The target was a DUF5672 family protein from Betaproteobacteria.

Target sequence: MLFLSNVTLVAIATTEVEATSMAIKYSCRDIVFGRVLLIANYNPNPNSNEYDFIKIQAFKNISEWGKFVVFELFKFINTDFIILIHADGFIVNSNKWTNNFLNYDYIGSPWPLSKHPIAFRDINGNVCRVGNSVSLRSKIILELPTKLNLKWENFILNFPNEDGYLCAQHKVLLESNGIKFAPLEVAIHFGREFPIPENTGISPFLFHKWEGENKHFPNFSKHKIYIKFFKLIKKLFSKLM

Starting minibinder sequence: SLAARRKFVRQVMAATAKFLAQLAEVGRQRAEAKASGNDNEVTRNELDDKQAAVVESYTIEVEKIMEDYDNS

In silico complex, binder last:
């Protein structure tokens, strides 16, 4: 049993909310967090003690979700760190945790190298290797965009992704204000999204998206629920015959 | 054994009856949403999520019943 008393596990969703609650339960199998928080437009388990629930209006788009994460989320956090998870990205290997992760203000699954002149690069054109929404974040980085009076605008390639906003667009500014982003050699053990040469054969603490070696991790989406159900029905029919 | 198979069939029938009752309740809520003018994307997504949860619960329950039967 891993104890992370200074960490809030948080999920923020106004779609796939049932799947999100299942991802929370799965993430807590072998971990006791300081707080477990579901922020959503309804509570799928109103009698459950597995998490605290905060109700919000449904987001109209990904930009509203991202803006909430950057400028509102910190108001609900009373621990030094969070781990942010999604229905399609959550904790799978508690034994891959190391307290060294808490030496950084941001860790997410590594970004792939890109030949694109702007994608995955900071304002100076330097390659950024660490991003991803499914992440560990300190309360310090959660508060800093607001303290610096940053505006939710001018997104790289006009994609209002909050991880790109923090880990590329404003990376230099945040670093100049003391923010420590994890280096690639740490991040490959923390999370996995896309296969990259550096993460082949490495089992991560958490994942995002069912690509490559992630395909065997649980998928609680509605589509996968129905696929599993129909496979069960075929098997059940065979046993009853 | 015959006793094991009778138990298996009884458990599947009970699980299936509960499943069908829960699906019927979701269906009632869809009809109520339409009748009250709440048939919108947010409400439909919420009811779709409830339906998927009902299906998942049945799948998990029957998988356990089948596992117990296979091990009997």
């Amino acid at each position: 049993m891993l104890f992370l008393s200074n960490v809030t596990l948080v999920a923020i969703a106004t779609t796939e909310v049932e799947a999100t609650s299942m991802a929370i339960k799965y993430s807590c199998r072998d971990i006791v967090f300081g707080r477990v928080l579901l922020i959503a437009n309804y509570n799928p388990n109103p009698n459950s003690n597995e998490y605290d629930f905060i109700k919000i209006q449904a987001f109209k788009n990904i930009s509203e979700w991202g803006k909430f994460v950057v400028f509102e989320l910190f108001k609900f956090i009373n621990t030094d760190f969070i781990i942010l998870i999604h229905a399609d990205g959550f904790i799978v290997n508690s034994n891959k945790w190391t307290n060294n992760f808490l030496n950084y203000d941001y860790i997410g699954s590594p970004w792939p190298l890109s030949k694109h002149p702007i994608a995955f690069r900071d304002i100076n054109g330097n390659v950024c290797r660490v991003g991803n929404s499914v992440s560990l974040r300190s309360k310090i980085i959660l508060e800093l965009p607001t303290k610096l009076n940053l505006k939710w605008e001018n997104f790289i390639l006009n994609f209002p992704n909050e991880d790109g906003y923090l880990c590329a667009q404003h990376k230099v500014l945040l670093e100049s204000n003391g923010i420590k982003f994890a280096p690639l050699e740490v991040a490959i053990h923390f999370g996995r999204e896309f296969p990259i040469p550096e993460n082949t054969g490495i089992s991560p603490f958490l994942f995002h998206k069912w690509e490559g070696e992630n395909k065997h991790f649980p998928n609680f989406s509605k589509h996968k629920i129905y696929i599993k159900f129909f496979k069960l029905i075929k098997k059940l029919f065979s046993k009853l015959m | 054994s015959l006793a094991a198979r009778r138990k298996f069939v009884r458990q599947v029938m009970a699980a299936t009856a509960k499943f069908l009752a829960q699906l019927a309740e979701v269906g009632r809520q869809r009809a109520e949403a339409k009748a009250s003018g709440n048939d919108n994307e947010v409400t439909r997504n919420e009811l779709d999520d409830k339906q998927a949860a009902v299906v998942e619960s049945y799948t998990i329950e029957v998988e356990k019943i089948m596992e117990d039967y296979d091990n009997s």

All structures and binding effects described here were predicted by computation, not measured.

## Position 55

The first edit was V55->W, in the binder's second helix, where valine lay against the target's I225, Y226 and F229. It was predicted to be strongly deleterious, and the starting sequence remained the working design. The variant could not be docked reliably, probably because tryptophan was too bulky for so enclosed a site.

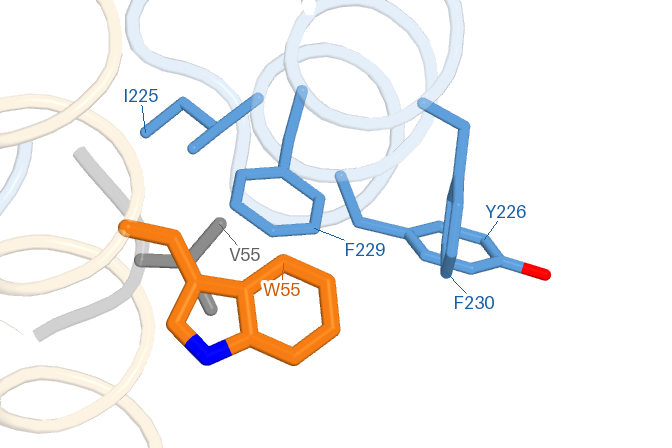
V55->W near target I225, Y226, F229 and F230, with the old side chain gray, the new one orange and target residues blue. The close-ups each come from a single predicted structure, whose polar contacts are dashed; the text counts only contacts that most of the models share.

## Positions 53 and 63

This variant combined A53->D and E63->V in helix 2. A53 had touched target E18, while E63 formed a salt bridge with target K228 and rested on L232. The pair was far inferior by the score. The binder shifted, D53 found no stable contact, V63 only grazed L232, and contacts with target Y42 and M22 disappeared. Placing an acid near E18 and removing the salt bridge could each have been costly.

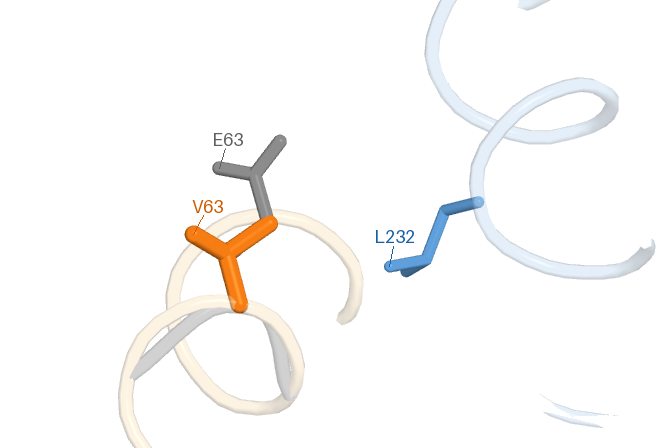
E63->V near target L232, with the old binder superimposed on the new pose.

## Position 70

D70->Y replaced an aspartate near the end of helix 2 that paired with target K239. The predicted effect was highly deleterious. No dependable pose emerged, which suggested that this charge pair helped anchor the helix and that a neutral ring could not substitute.

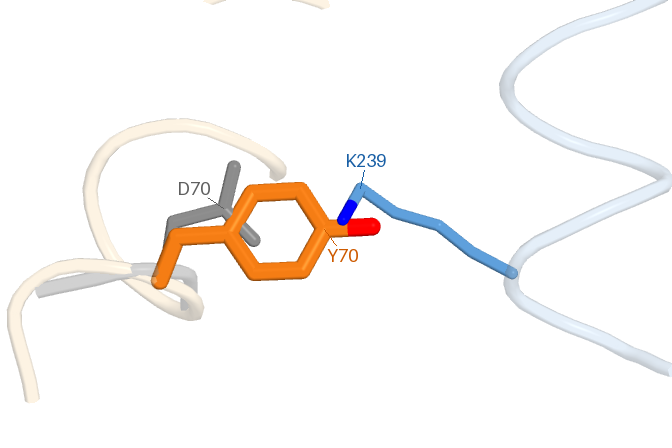
D70->Y beside target K239, with the variant overlaid on the earlier pose.

## Position 58

The helix 2 edit Y58->I exchanged a ring that sat against target F229 and L232. By the score, this variant was much inferior. Its placement was uncertain; isoleucine, though hydrophobic, may have lacked the reach and flat surface to cover that patch.

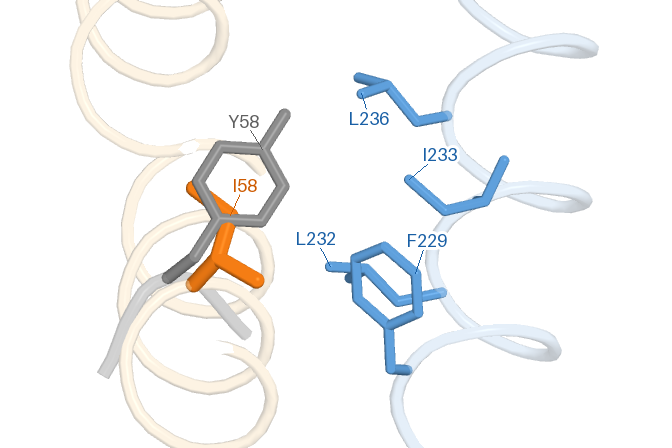
Y58->I near target F229, L232, I233 and L236, with the variant overlaid on the earlier pose.

## Position 46

E46->D shortened a helix 2 side chain that leaned on Y42 in a target loop. It was predicted to be deleterious. D46 held no steady contact, and the binder's A53 and E56 lost touch with target E18 and M22. Since the charge was unchanged, length was the likely issue.

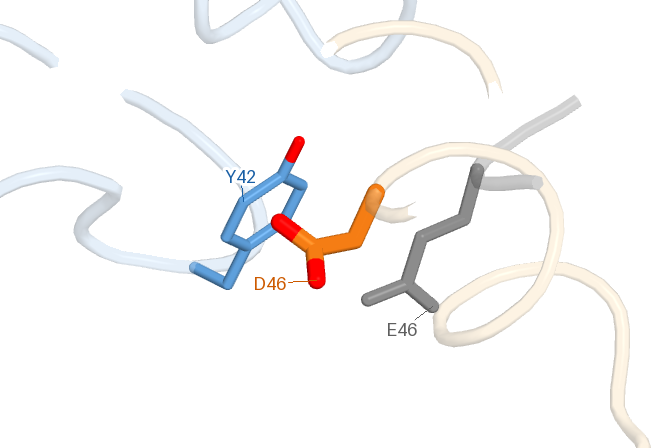
E46->D beside target Y42.

## Positions 9 and 46

Next came V9->A with E46->G. V9, in helix 1, had brushed target L240, and E46 had contacted target Y42. The variant was inferior by the score. A9 had no lasting contact, G46 only skimmed target E18, and A53 and E56 again lost their partners. The resemblance to E46->D pointed toward position 46, although a cost from V9->A could not be excluded.

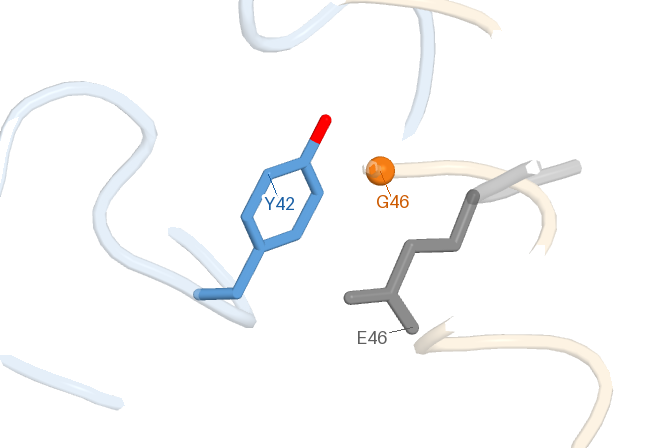
E46->G beside target Y42.

## Positions 46 and 56

E46->Q was paired with E56->Y, also in helix 2. The two glutamates had touched target Y42, and target M22 and I225, respectively. Together the edits were predicted to be strongly beneficial, and both entered the working design.

Q46 retained Y42, while Y56 kept M22 and I225 and added target F220. Elsewhere, binder K50 gained a salt bridge with target E18 and a hydrogen bond to the backbone of P44. Binder A52 reached target Y226, while D49 gave up its hydrogen bond to Y42. An aromatic ring plausibly suited the hydrophobic patch better than a carboxylate, and glutamine preserved length while shedding charge near acidic E18. Neither edit was tested alone, so the gain belonged to the pair.

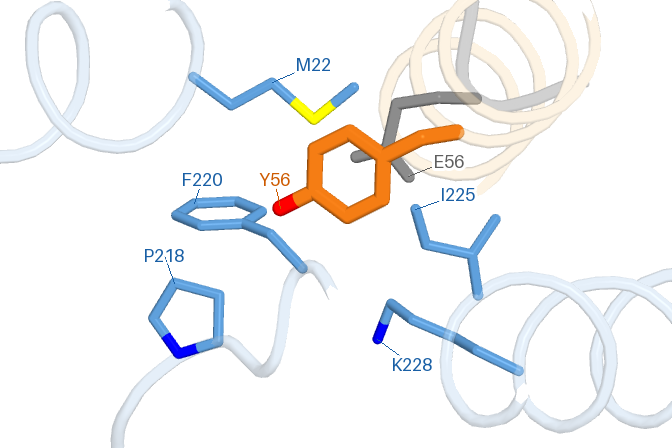
E56->Y among target M22, P218, F220, I225 and K228.

## Positions 45 and 70

This variant added N45->D and D70->Y to helix 2, where N45 lightly touched target K222 and D70 paired with target K239. It was far inferior to the working design by the score. No reliable pose was found. D70->Y had done the same alone, so little could be learned about N45->D.

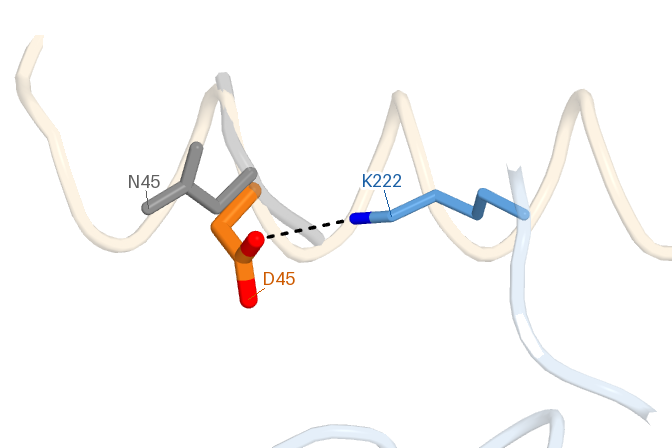
N45->D near target K222.

## Positions 52 and 69

A52->I and Y69->L altered two helix 2 residues, the first lying against target K222 and Y226, the second against target K239. The combination was predicted to be very deleterious. I52 added target I225 and binder F8 reached L240, but L69 scarcely met K239, and binder K50 lost its salt bridge and hydrogen bond. Extra bulk at 52 may have nudged the helix, or the missing ring at 69 may have mattered.

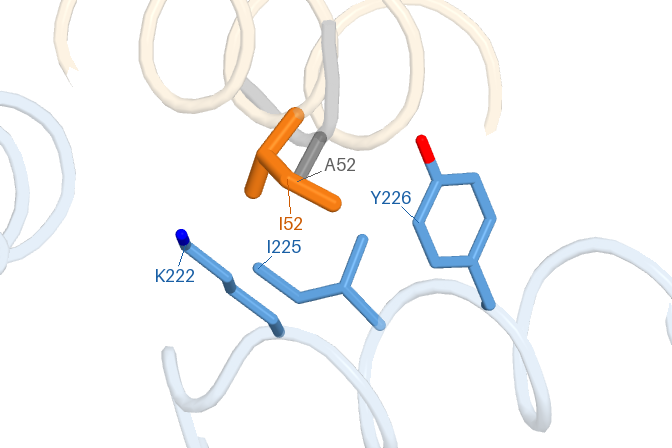
A52->I against target K222, I225 and Y226.

## Position 49

D49->Q neutralized a helix 2 residue that touched target E18 and formed a salt bridge with target K222. The score placed this variant far below the working design. Q49 kept only E18, and binder A52 slipped off target Y226. Attraction to K222 apparently outweighed any repulsion from the nearby target acids.

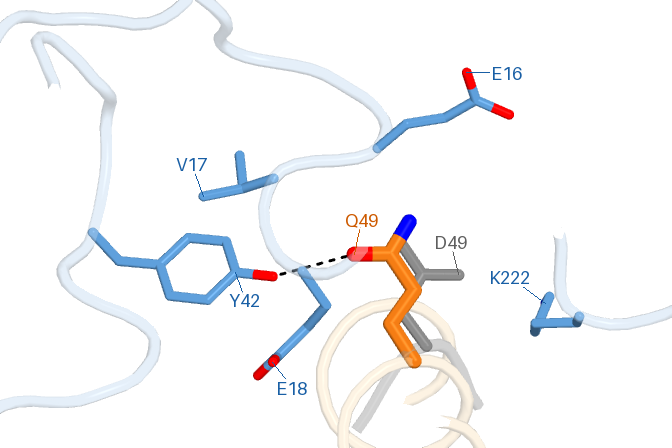
D49->Q among target E16, V17, E18, Y42 and K222.

## Position 55 again

V55->T swapped a methyl for a hydroxyl on the valine that faced target I225, Y226 and F229. The edit was predicted to be beneficial and joined the working design. T55 kept all three neighbors, and the backbone of binder A52 gained a hydrogen bond to target Y226. Unlike tryptophan, threonine preserved valine's size and branching, and its polarity may have suited the edge of Y226. The new bond did not involve T55 itself, so the mechanism remained uncertain.

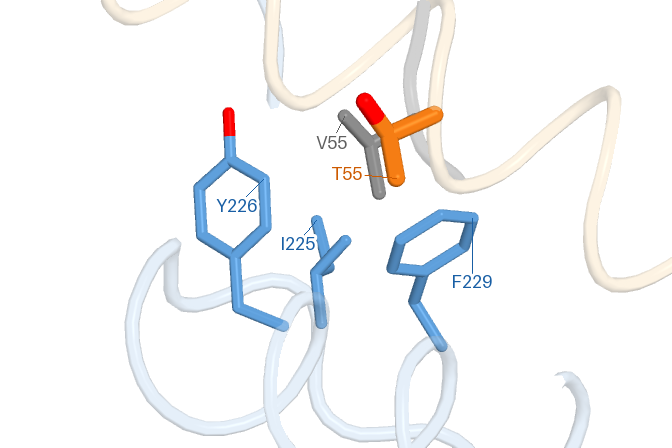
V55->T against target I225, Y226 and F229.

## Position 59

T59->Q lengthened a helix 2 residue resting on target K228 and L232. The variant was greatly inferior by the score. Q59 touched the same two residues, yet binder K50 lost its hold on target E18 and P44. A longer side chain may have displaced the helix enough to disturb these distant contacts.

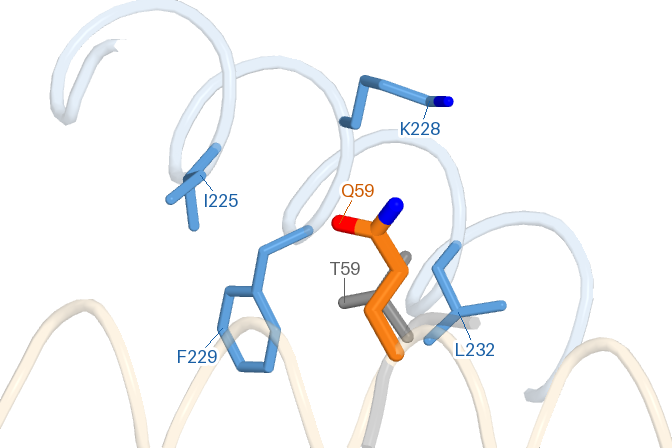
T59->Q near target I225, K228, F229 and L232.

## Positions 46 and 59

Q46->E restored the original residue beside target Y42, and T59->I replaced the threonine against target K228 and L232. The prediction was strongly deleterious. E46 still met Y42, and I59 added target I225 and F229, but K50's polar bonds vanished. Binder D49 now hydrogen-bonded to the backbone of target E16, close to its like charge. Either the restored acid or crowding at 59 could have been responsible, and the broader hydrophobic contact did not compensate.

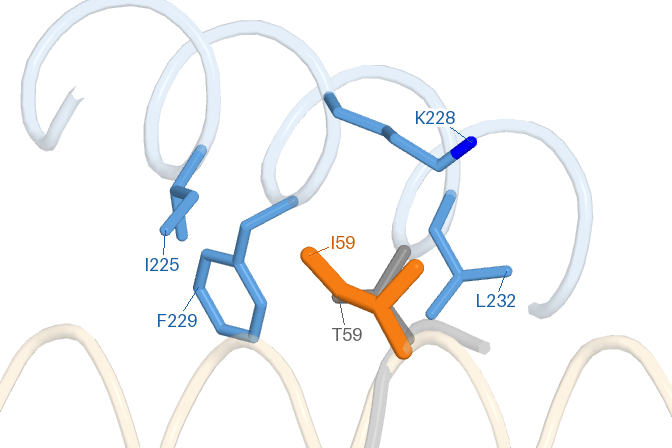
T59->I near target I225, K228, F229 and L232.

## Position 56

Y56->L replaced the binder ring spanning target M22, F220 and I225. By the score, the variant was far inferior. L56 reached only I225, and binder K50 again lost both polar bonds. Hydrophobicity alone seemed insufficient, and the patch probably needed the breadth of a ring.

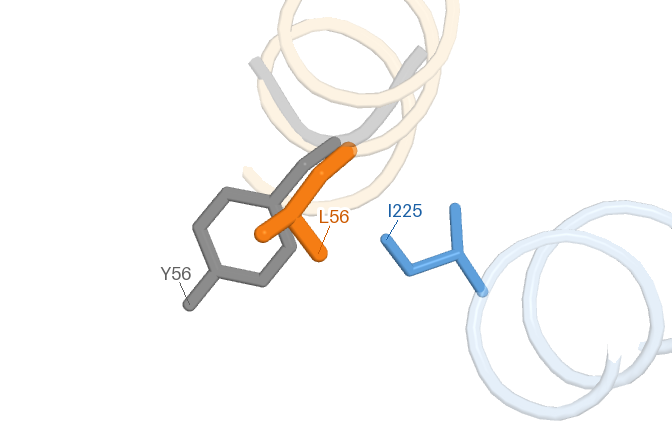
Y56->L beside target I225, with the old binder superimposed on the new pose.

## Position 50

K50->Y changed the helix 2 lysine that bonded to target E18 and the backbone of P44. It was predicted to be highly deleterious. Y50 made no persistent contact, although binder N45 and D49 picked up hydrogen bonds to target K222 and Y42, respectively. A flexible, positive side chain likely served the carboxylate and the loop backbone together in a way tyrosine could not.

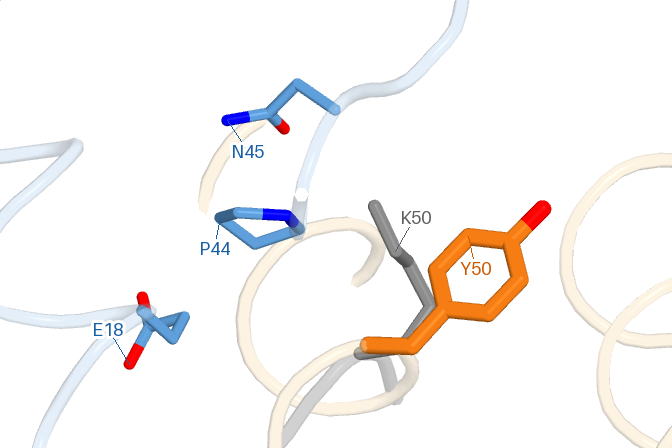
K50->Y near target E18, P44 and N45.

## Positions 12 and 63

V12->I enlarged a helix 1 residue touching target L236, while E63->R reversed the charge paired with target K228. The variant was much inferior by the score. I12 stayed on L236, but R63 merely brushed target L232. Binder K50 lost its contacts, and D49 bonded to target V17 and Y42 while approaching acidic E16. Losing the K228 salt bridge was a plausible cause, as with E63->V, though neither edit at 63 was tested alone.

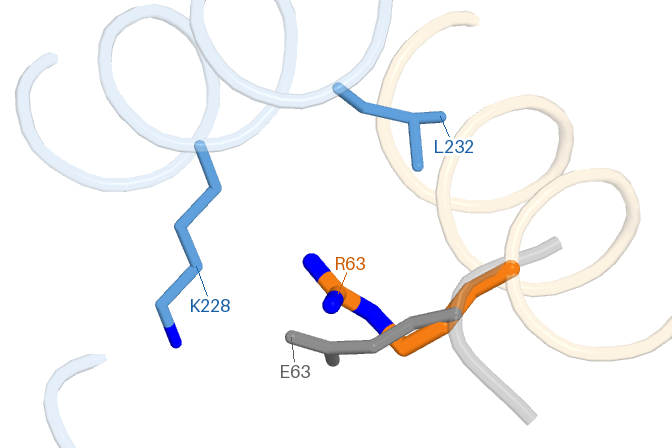
E63->R near target K228 and L232.

## Positions 56 and 66

Y56->F came with M66->V. In helix 2, Y56 had covered target M22, F220 and I225, and M66 had lain against target K235, L236 and K239. The pair was predicted to be strongly deleterious. F56 kept all three partners, whereas V66 lost L236, which binder F8 now touched. Valine's shorter reach and poorer helix propensity offered one explanation, but the missing tyrosine hydroxyl could also have counted.

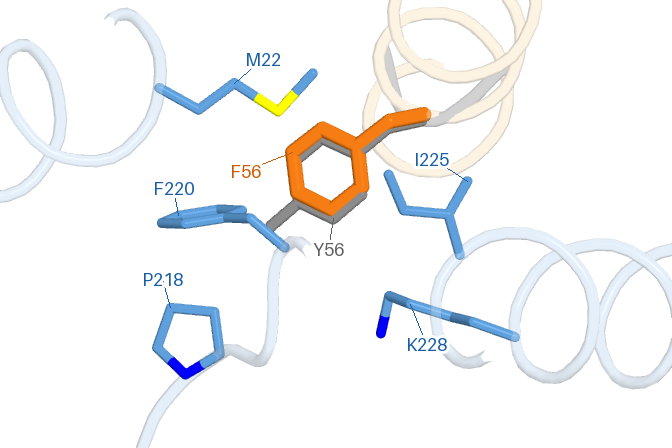
Y56->F among target M22, P218, F220, I225 and K228.

## What the predictions favored

The best design carried E46->Q, V55->T and E56->Y. It was far superior to the start by the score, and its interface was modelled with confidence.

Final sequence: SLAARRKFVRQVMAATAKFLAQLAEVGRQRAEAKASGNDNEVTRNQLDDKQAAVTYSYTIEVEKIMEDYDNS

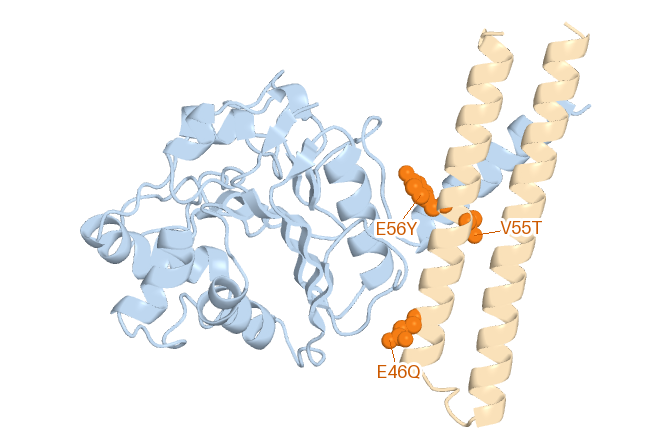
The final complex, with the target pale blue, the binder pale orange and the side chains changed from the start as orange spheres.

The predictions favored a second helix fitted closely to the target's hydrophobic surface. Binder position 55 called for a small branched residue against I225, Y226 and F229, with threonine ahead of valine. Tyrosine did best at 56, across M22, F220 and I225, and at 58, against F229. Threonine at 59 was preferred, as were A52 and M66, though those two were only changed alongside other edits. Binder R5, F8, F19, Q51 and V62 also contacted the target but went untested.

Around this core, the predictions favored complementary charges: binder D49 with target K222, K50 with E18, D70 with K239 and, less directly shown, E63 with K228. Position 46 appeared to need enough length to reach target Y42, as glutamine had. The changes to avoid were added bulk at the closely fitted positions, aliphatic replacements for the tyrosines, and broken salt bridges. Extra local contact was a poor guide to predicted binding, since it could come with the loss of polar bonds farther along the helix.